Notes on a minibinder for holo-[acyl-carrier-protein] synthase

The target is holo-[acyl-carrier-protein] synthase from Alphaproteobacteria, possibly a single domain of it.

Target sequence: MNIIGTGIDIVDVKRIATILKKKNNFKKRIFSIHEIKQSKNKKKNYHFFAKRFAAKEAFSKALGVGISEGLNFNEIEVFNSSKGKPSIKIRGKSINVVKKVTKKKRIKIFLSLTDESKYAIAMVIIAML

Starting design, a 76-residue minibinder: NSGLSPEERQQARENAKLAKAMLRMAKDNGVPAKEIKELRKLWEDSGMSIDDFAEIVLAAAAKAVLKALENGEDPQ

Modelled complex:
Amino acid sequence: MNIIGTGIDIVDVKRIATILKKKNNFKKRIFSIHEIKQSKNKKKNYHFFAKRFAAKEAFSKALGVGISEGLNFNEIEVFNSSKGKPSIKIRGKSINVVKKVTKKKRIKIFLSLTDESKYAIAMVIIAML
Amino acid sequence: NSGLSPEERQQARENAKLAKAMLRMAKDNGVPAKEIKELRKLWEDSGMSIDDFAEIVLAAAAKAVLKALENGEDPQ
């Protein structure tokens, strides 16, 4: 087994807050329906979104492809496992993008998330099993 | 350095916090304590950008994750 790719992203929470306050479709383009529903239970809503935006950017960097190759950010879904550990699930048409890049090999995605002061940080490590 | 603007001094303080947070993330991914100390010293001594430091920390974390997987361990 080996590392296919790695990515890290640092997001200014105020930048996310500013964008989300505008009347546009950014929220629905970037976040899955499940992430949006989950956000309604969070007291620090903008940190929640900033962490998920950072995770999607870090995943795109780790995979080495982005929107121009058909990777949709609302299909890179951050969820919490039964133990509360954050994980990434790929949905929809983006599954095919991931399979193409990884040549259909079995992969495991490791996600680390935190926020610090006014920033969100995400690290993504993609391993081939 | 008194040559920095107030904005530049604030960004330097934020970058120090970010570097510390990334080192905690690396530790949580299994990077050994000795290497964490070496990475911290590198940050403190080098004057490198936070983006360059982030890539170095990410490489260390990825190495630790790979090692854990090869040993049949949960890296997180």

Every structure and every binding outcome in these notes is computed, not measured in an experiment.

The first candidate carries the swap Q76H. Q76 is the binder's last residue, in the loop after helix 3. In the starting design, which is the first baseline, it lies against the target's K85 and F110, and it hydrogen-bonds to S112 and to the backbone of L111. The swap is disfavored by the calculation, so the starting design remains the baseline. H76 keeps only a marginal contact with K85, and both hydrogen bonds are gone. A likely reason is that the glutamine's amide suits this partly polar spot, and the histidine ring does not replace what it does there.

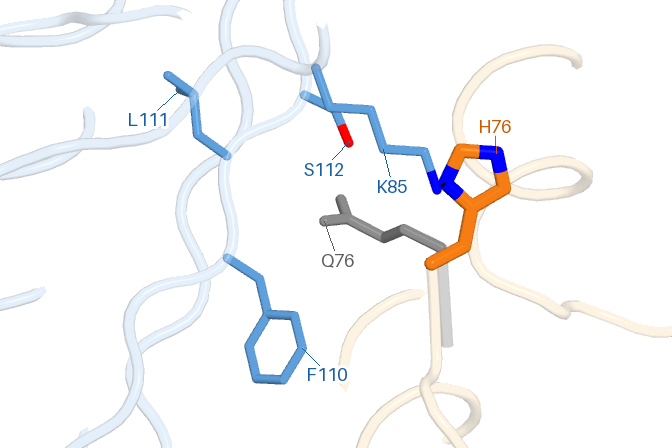
Q76H in close-up, with the old side chain gray, the new one orange, and the target's K85, F110, L111 and S112 blue. Each close-up shows one of several predicted models, with close polar atoms joined by dashes; the description keeps to bonds found in a majority of the models.

Next comes E14I, in helix 1. In the baseline, E14 hydrogen-bonds to the target's S117 and lies against K118 and Y119. This swap gives up a charge and a hydrogen bond for a purely nonpolar side chain. It is strongly favored by the calculation, and E14I is carried forward in a new baseline. I14 now rests against S117 and Y119. Nearby, L18 gains contact with E116 but loses I10, and M22 loses I8. The probable gain is nonpolar contact with the aromatic ring of Y119, which here seems to be worth more than the glutamate's hydrogen bond.

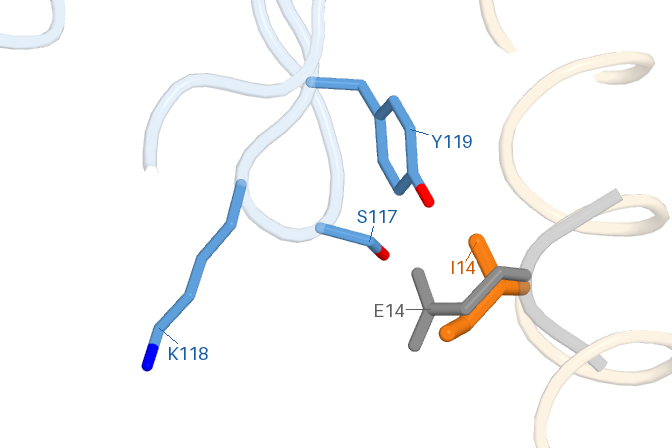
E14I in close-up, with the target's S117, K118 and Y119.

The next candidate makes two neighboring swaps in helix 1, A21K and M22L. In the baseline, A21 touches the target's E116, while M22 sits against I121. Together the swaps are favored by the calculation, and both join the baseline. K21 reaches T114 and E116, forms a salt bridge with E116, and hydrogen-bonds to the backbone of D115. L22 keeps the contact with I121, and A61 in helix 3 now touches M123. The attraction between a positive lysine and the negative E116 is a reasonable explanation, but the two swaps arrive together, so neither can be given the credit alone.

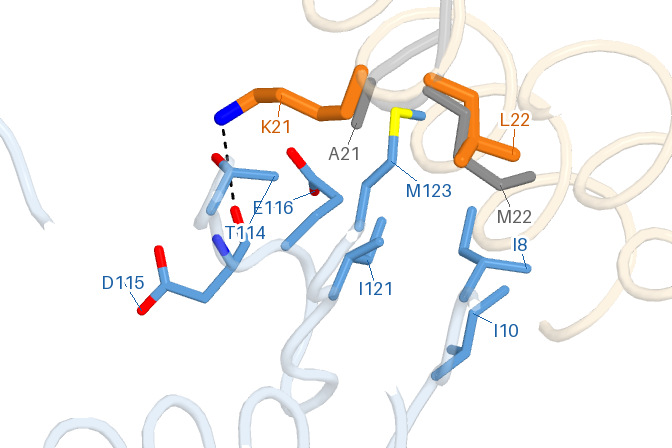
A21K and M22L in close-up, with the target's I8, I10, T114, D115, E116, I121 and M123.

The swap D51H is in helix 3. D51 is close to the target's I10 but makes only slight contact with it. The swap is favored by the calculation, and H51 enters the baseline. The histidine now rests against I10. The inference is that a larger side chain without the aspartate's negative charge is a better neighbor for a nonpolar isoleucine.

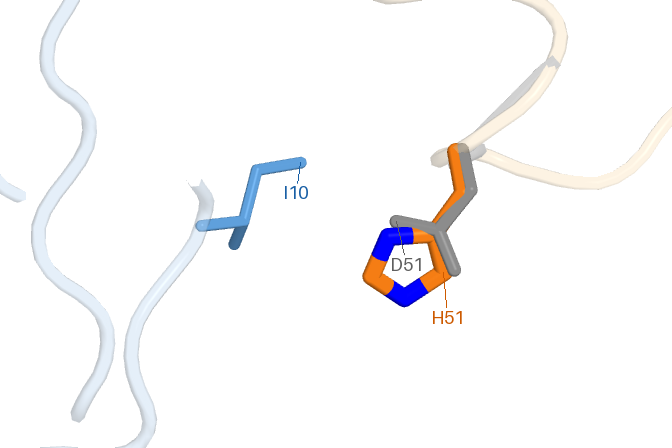
D51H in close-up, with the target's I10.

The baseline now carries E14I, A21K, M22L and D51H. The next candidate adds K17R and L18R, side by side in helix 1. K17 lies along the target's E116, and L18 sits against E116, Y119 and I121. The pair is strongly disfavored by the calculation, and the baseline stands. R17 forms a salt bridge with E116, and R18 hydrogen-bonds to Y119 while also resting against it. Yet R18 no longer touches I121, Q11 loses its hydrogen bond to Y119, and K21 loses its bond to the backbone of D115. Replacing a nonpolar side chain with a charged one at position 18 is a plausible cause, though this candidate does not separate the two swaps.

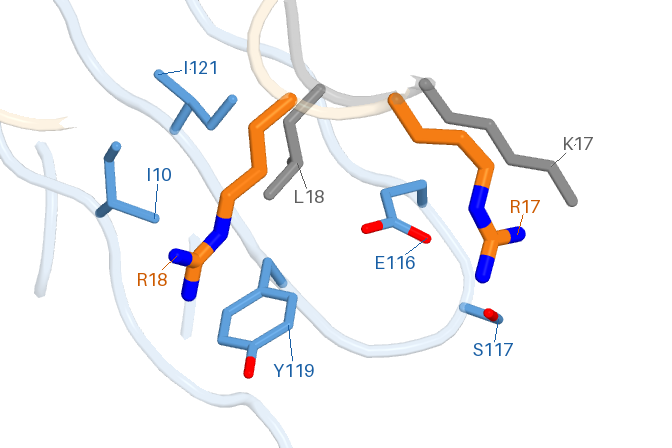
K17R and L18R in close-up, with the target's I10, E116, S117, Y119 and I121.

Position 18 is changed again, this time alone, with L18H. The leucine being replaced is the same one, resting against the target's E116, Y119 and I121. The swap is strongly disfavored by the calculation, and L18 stays in the baseline. The model does not place the H18 side chain with any confidence, so no new contacts can be read from it. The outcome fits the idea that a polar ring is a poor substitute for leucine beside I121 and Y119.

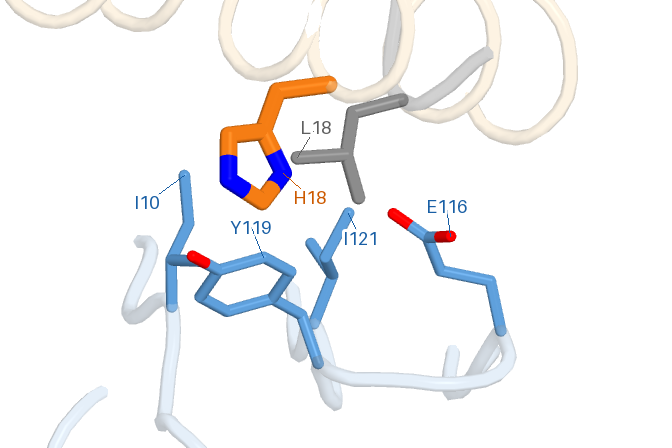
L18H in close-up, with the target's I10, E116, Y119 and I121.

The following candidate combines A61I, in helix 3, with Q76G, at the end of the chain. A61 touches the target's M123. Q76 has the same contacts as at the start: K85, F110, and hydrogen bonds to S112 and the backbone of L111. The combination is strongly disfavored by the calculation, and the baseline is unchanged. I61 still touches M123, but G76 is left with only a faint contact with K85. Glycine has no side chain with which to make the glutamine's hydrogen bonds, which probably contributes. K21 also loses its polar links to D115 and E116, and the share of the damage due to A61I remains unknown.

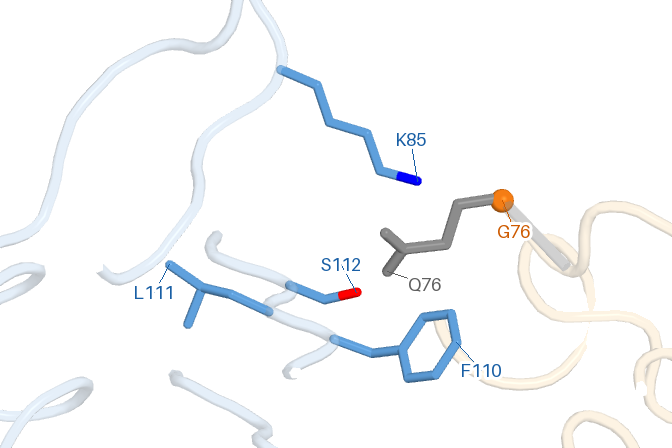
Q76G in close-up, with the target's K85, F110, L111 and S112.

E70D shortens an acidic side chain near the end of helix 3. E70 only grazes the target's M1. The calculation neither favors nor disfavors the swap, and the baseline keeps E70. D70 grazes M1 just as lightly, while neighboring L69 picks up a contact with M1. With the charge retained and so little contact at stake, a level result is unsurprising.

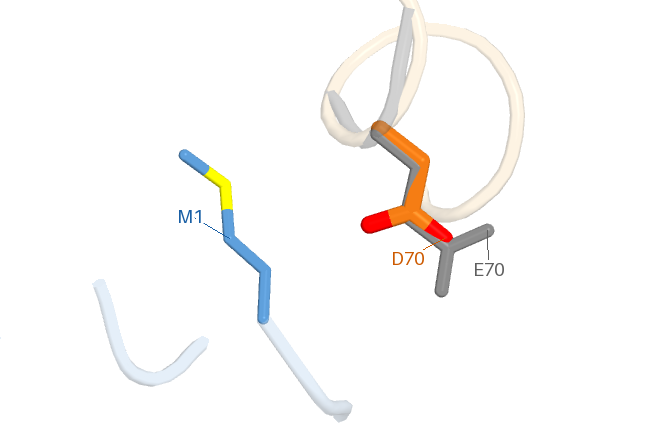
E70D in close-up, with the target's M1.

K17Q returns to helix 1 and removes a positive charge. K17 lies against the target's negatively charged E116, without a salt bridge in the baseline model. The swap is neither favored nor disfavored by the calculation, so K17 stays. Q17 keeps the contact with E116. Nearby, K21 trades its hydrogen bond to the backbone of D115 for contact with T114. It seems that contact along E116 matters more at position 17 than the charge does.

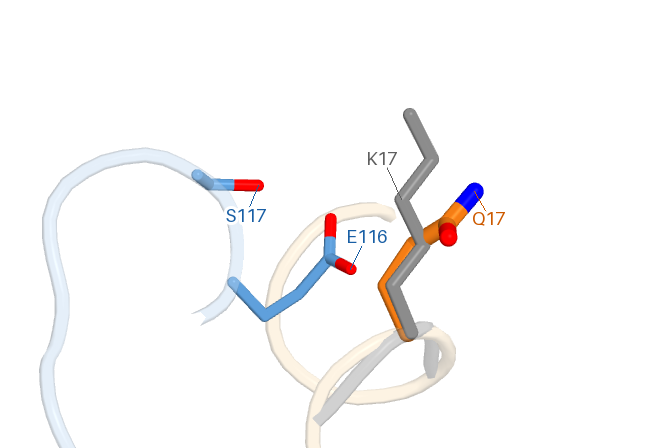
K17Q in close-up, with the target's E116 and S117.

The next candidate pairs E35V, in helix 2, with L66K, in helix 3. E35 has no lasting contact with the target, whereas L66 rests against the target's M1, N2 and I3. The calculation rates the pair level with the baseline, which is kept. V35 also stays clear of the target. K66 holds on to I3 but loses M1 and N2, while L69 gains M1. The contacts do not fully explain why this costs nothing, and an effect from one swap could be hiding an opposite effect from the other.

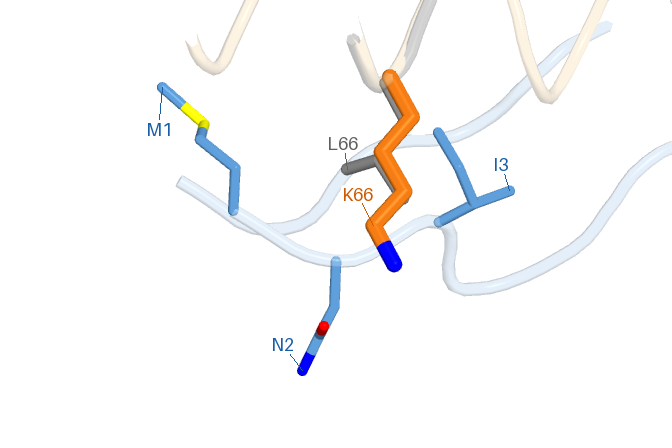
L66K in close-up, with the target's M1, N2 and I3.

L18R now appears without K17R. As before, L18 lies against the target's E116, Y119 and I121. The single swap is strongly disfavored by the calculation, and the baseline holds. R18 touches only Y119. K17 loses E116, and Q11 loses its hydrogen bond to Y119. This candidate shows that L18R is enough by itself for a large predicted loss, probably because a charged side chain replaces nonpolar contact with I121.

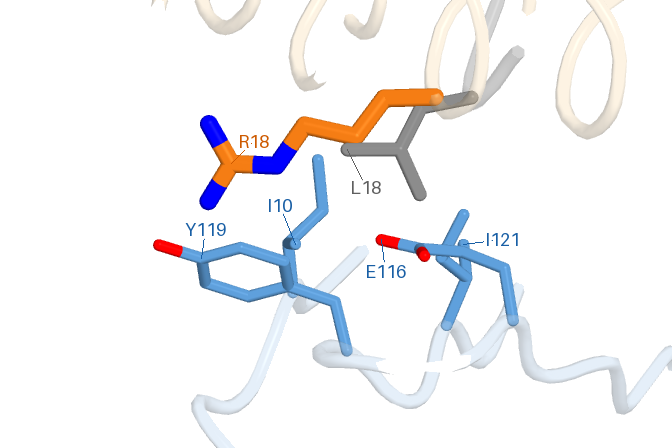
L18R in close-up, with the target's I10, E116, Y119 and I121.

I14L exchanges one nonpolar side chain for another of the same size. I14 rests against the target's S117 and Y119. The swap comes out level with the baseline, neither favored nor disfavored by the calculation, and I14 is retained. L14 keeps Y119 but loses S117, while K21 gives up its salt bridge with E116 and gains contact with T114. The shared feature, a nonpolar side chain against Y119, is probably what counts.

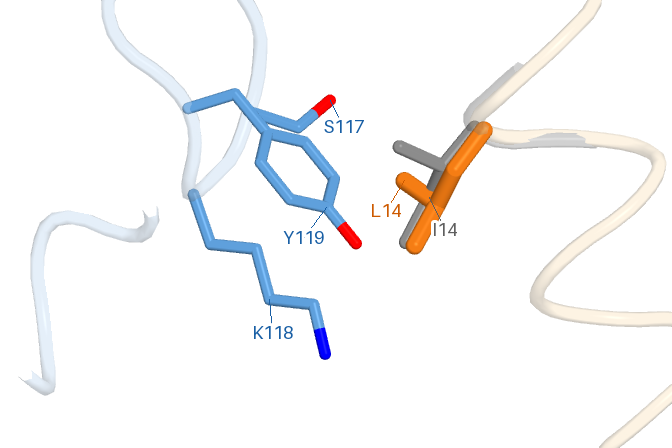
I14L in close-up, with the target's S117, K118 and Y119.

The next candidate joins I14V to L69F. I14 contacts the target's S117 and Y119, and L69, in helix 3, sits against F110. The pair is disfavored by the calculation, and neither swap is carried forward. V14 keeps both of its contacts, and F69 touches M1, F110 and L129, more than the leucine did. Against that, K21 loses its polar links to D115 and E116, and L66 loses N2. The direct contacts at the two swapped positions do not explain the result, and the pair does not show which swap is responsible.

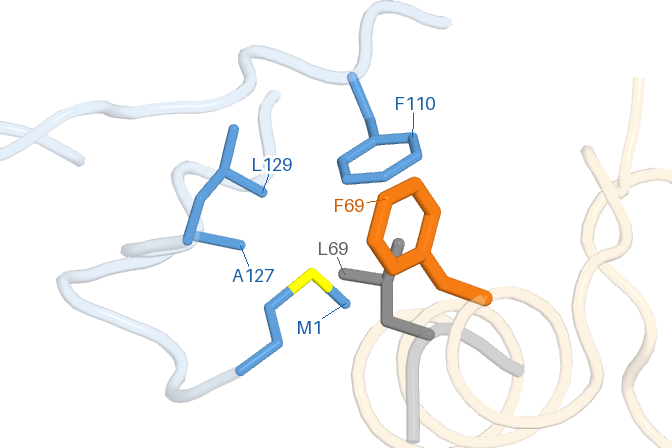
L69F in close-up, with the target's M1, F110, A127 and L129.

A61V and P75F come together next, the first in helix 3 and the second in the loop at the end of the chain. A61 touches the target's M123, and P75 rests against F110. The pair is disfavored by the calculation, leaving the baseline as it is. V61 touches M123 and adds I125, while F75 stays against F110. Elsewhere, Q76 loses its hydrogen bond to the backbone of L111, and K21 loses its links to D115 and E116. Those lost polar contacts may outweigh the added nonpolar one, but the swaps cannot be judged separately.

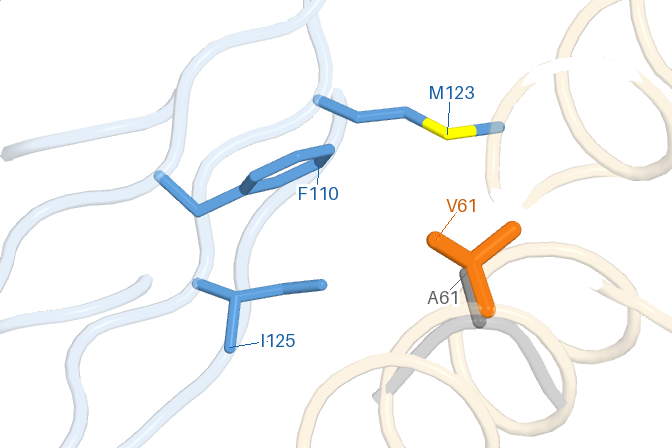
A61V in close-up, with the target's F110, M123 and I125.

Another helix 3 candidate carries H51R and E55Q. H51 lies against the target's I10, and E55 has only a slight contact with I8. The calculation shows no clear preference between this pair and the baseline, so H51 and E55 remain. R51 hydrogen-bonds to the backbone of I10, and Q55 meets I8 as lightly as the glutamate did. One polar contact apparently makes up for the histidine's contact with the I10 side chain.

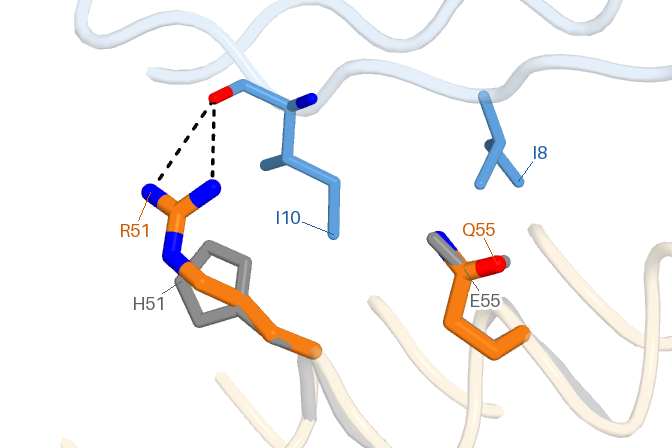
H51R and E55Q in close-up, with the target's I8 and I10.

The next candidate combines K17R with E70F. K17 lies against the target's E116, and E70 grazes M1. The pair is neither favored nor disfavored by the calculation, and the baseline does not change. R17 forms a salt bridge with E116 and hydrogen-bonds to S117, and F70 rests against M1. At the same time, K21 loses its own salt bridge with E116. The two positive side chains may be sharing one acidic partner, so that a gain for one is offset by a loss for the other.

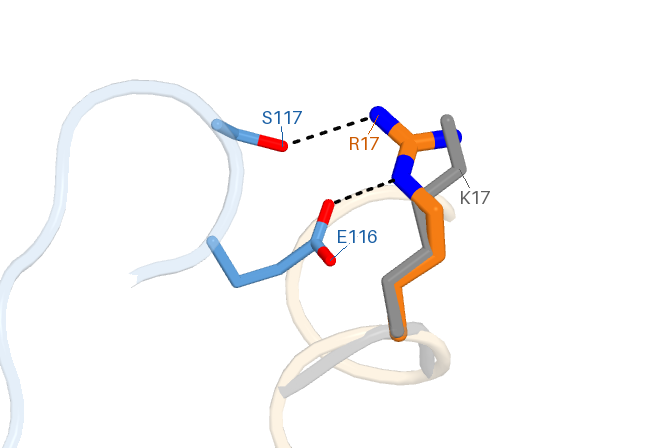
K17R in close-up, with the target's E116 and S117.

The best design overall is therefore the baseline set by D51H, which differs from the start by E14I, A21K, M22L and D51H. The calculation strongly favors it over the starting design, and its modelled interface is a confident one. Whether it binds in reality is unknown.

Final design: NSGLSPEERQQARINAKLAKKLLRMAKDNGVPAKEIKELRKLWEDSGMSIHDFAEIVLAAAAKAVLKALENGEDPQ

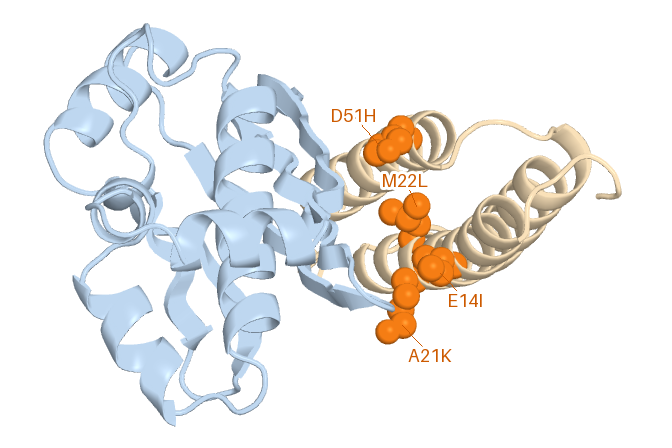
The whole final complex, with the target pale blue, the binder pale orange, and the side chains that differ from the start shown as orange spheres.

What do the predictions favor in a binder for this target? The firmest lesson concerns helix 1, where it meets the target's Y119 and I121. Position 18 calls for leucine: arginine and histidine, each tried alone, are both strongly disfavored. Position 14 favors a nonpolar side chain against Y119. Isoleucine is far ahead of glutamate, and leucine does equally well. Valine is seen only in a disfavored pair, so its own effect is open.

Close by, the target's E116 is acidic, and a lysine at position 21 suits it by charge. Its benefit is predicted only together with leucine at position 22. The exact polar contacts of K21 also shift in several candidates that come out level, so no single one of them looks essential. Position 17 is more forgiving: glutamine matches lysine there, and arginine does too when paired with E70F.

On helix 3, position 51 favors histidine over aspartate beside the target's I10. Arginine also serves, though it is tested only with E55Q. Position 61 is best left as alanine for now, since isoleucine and valine both appear only in disfavored pairs. Positions 66 and 70 seem tolerant, with the caution that L66K is tried only alongside E35V. Phenylalanine at 69 or 75 also comes only in disfavored pairs, so neither can be blamed with certainty.

At the end of the chain, glutamine at position 76 is worth keeping for its hydrogen bonds to S112 and the backbone of L111. Histidine alone is disfavored, and glycine belongs to a strongly disfavored pair. M25, A54, L58, A62 and V65 supply much of the remaining nonpolar contact in the model, but none of them is varied here, so their importance is untested.

In short, the predictions favor nonpolar side chains against Y119 and I121, positive charge near E116, and a glutamine at the end of the chain. They advise against polar or charged replacements at position 18 and against acidic residues at positions 14 and 51.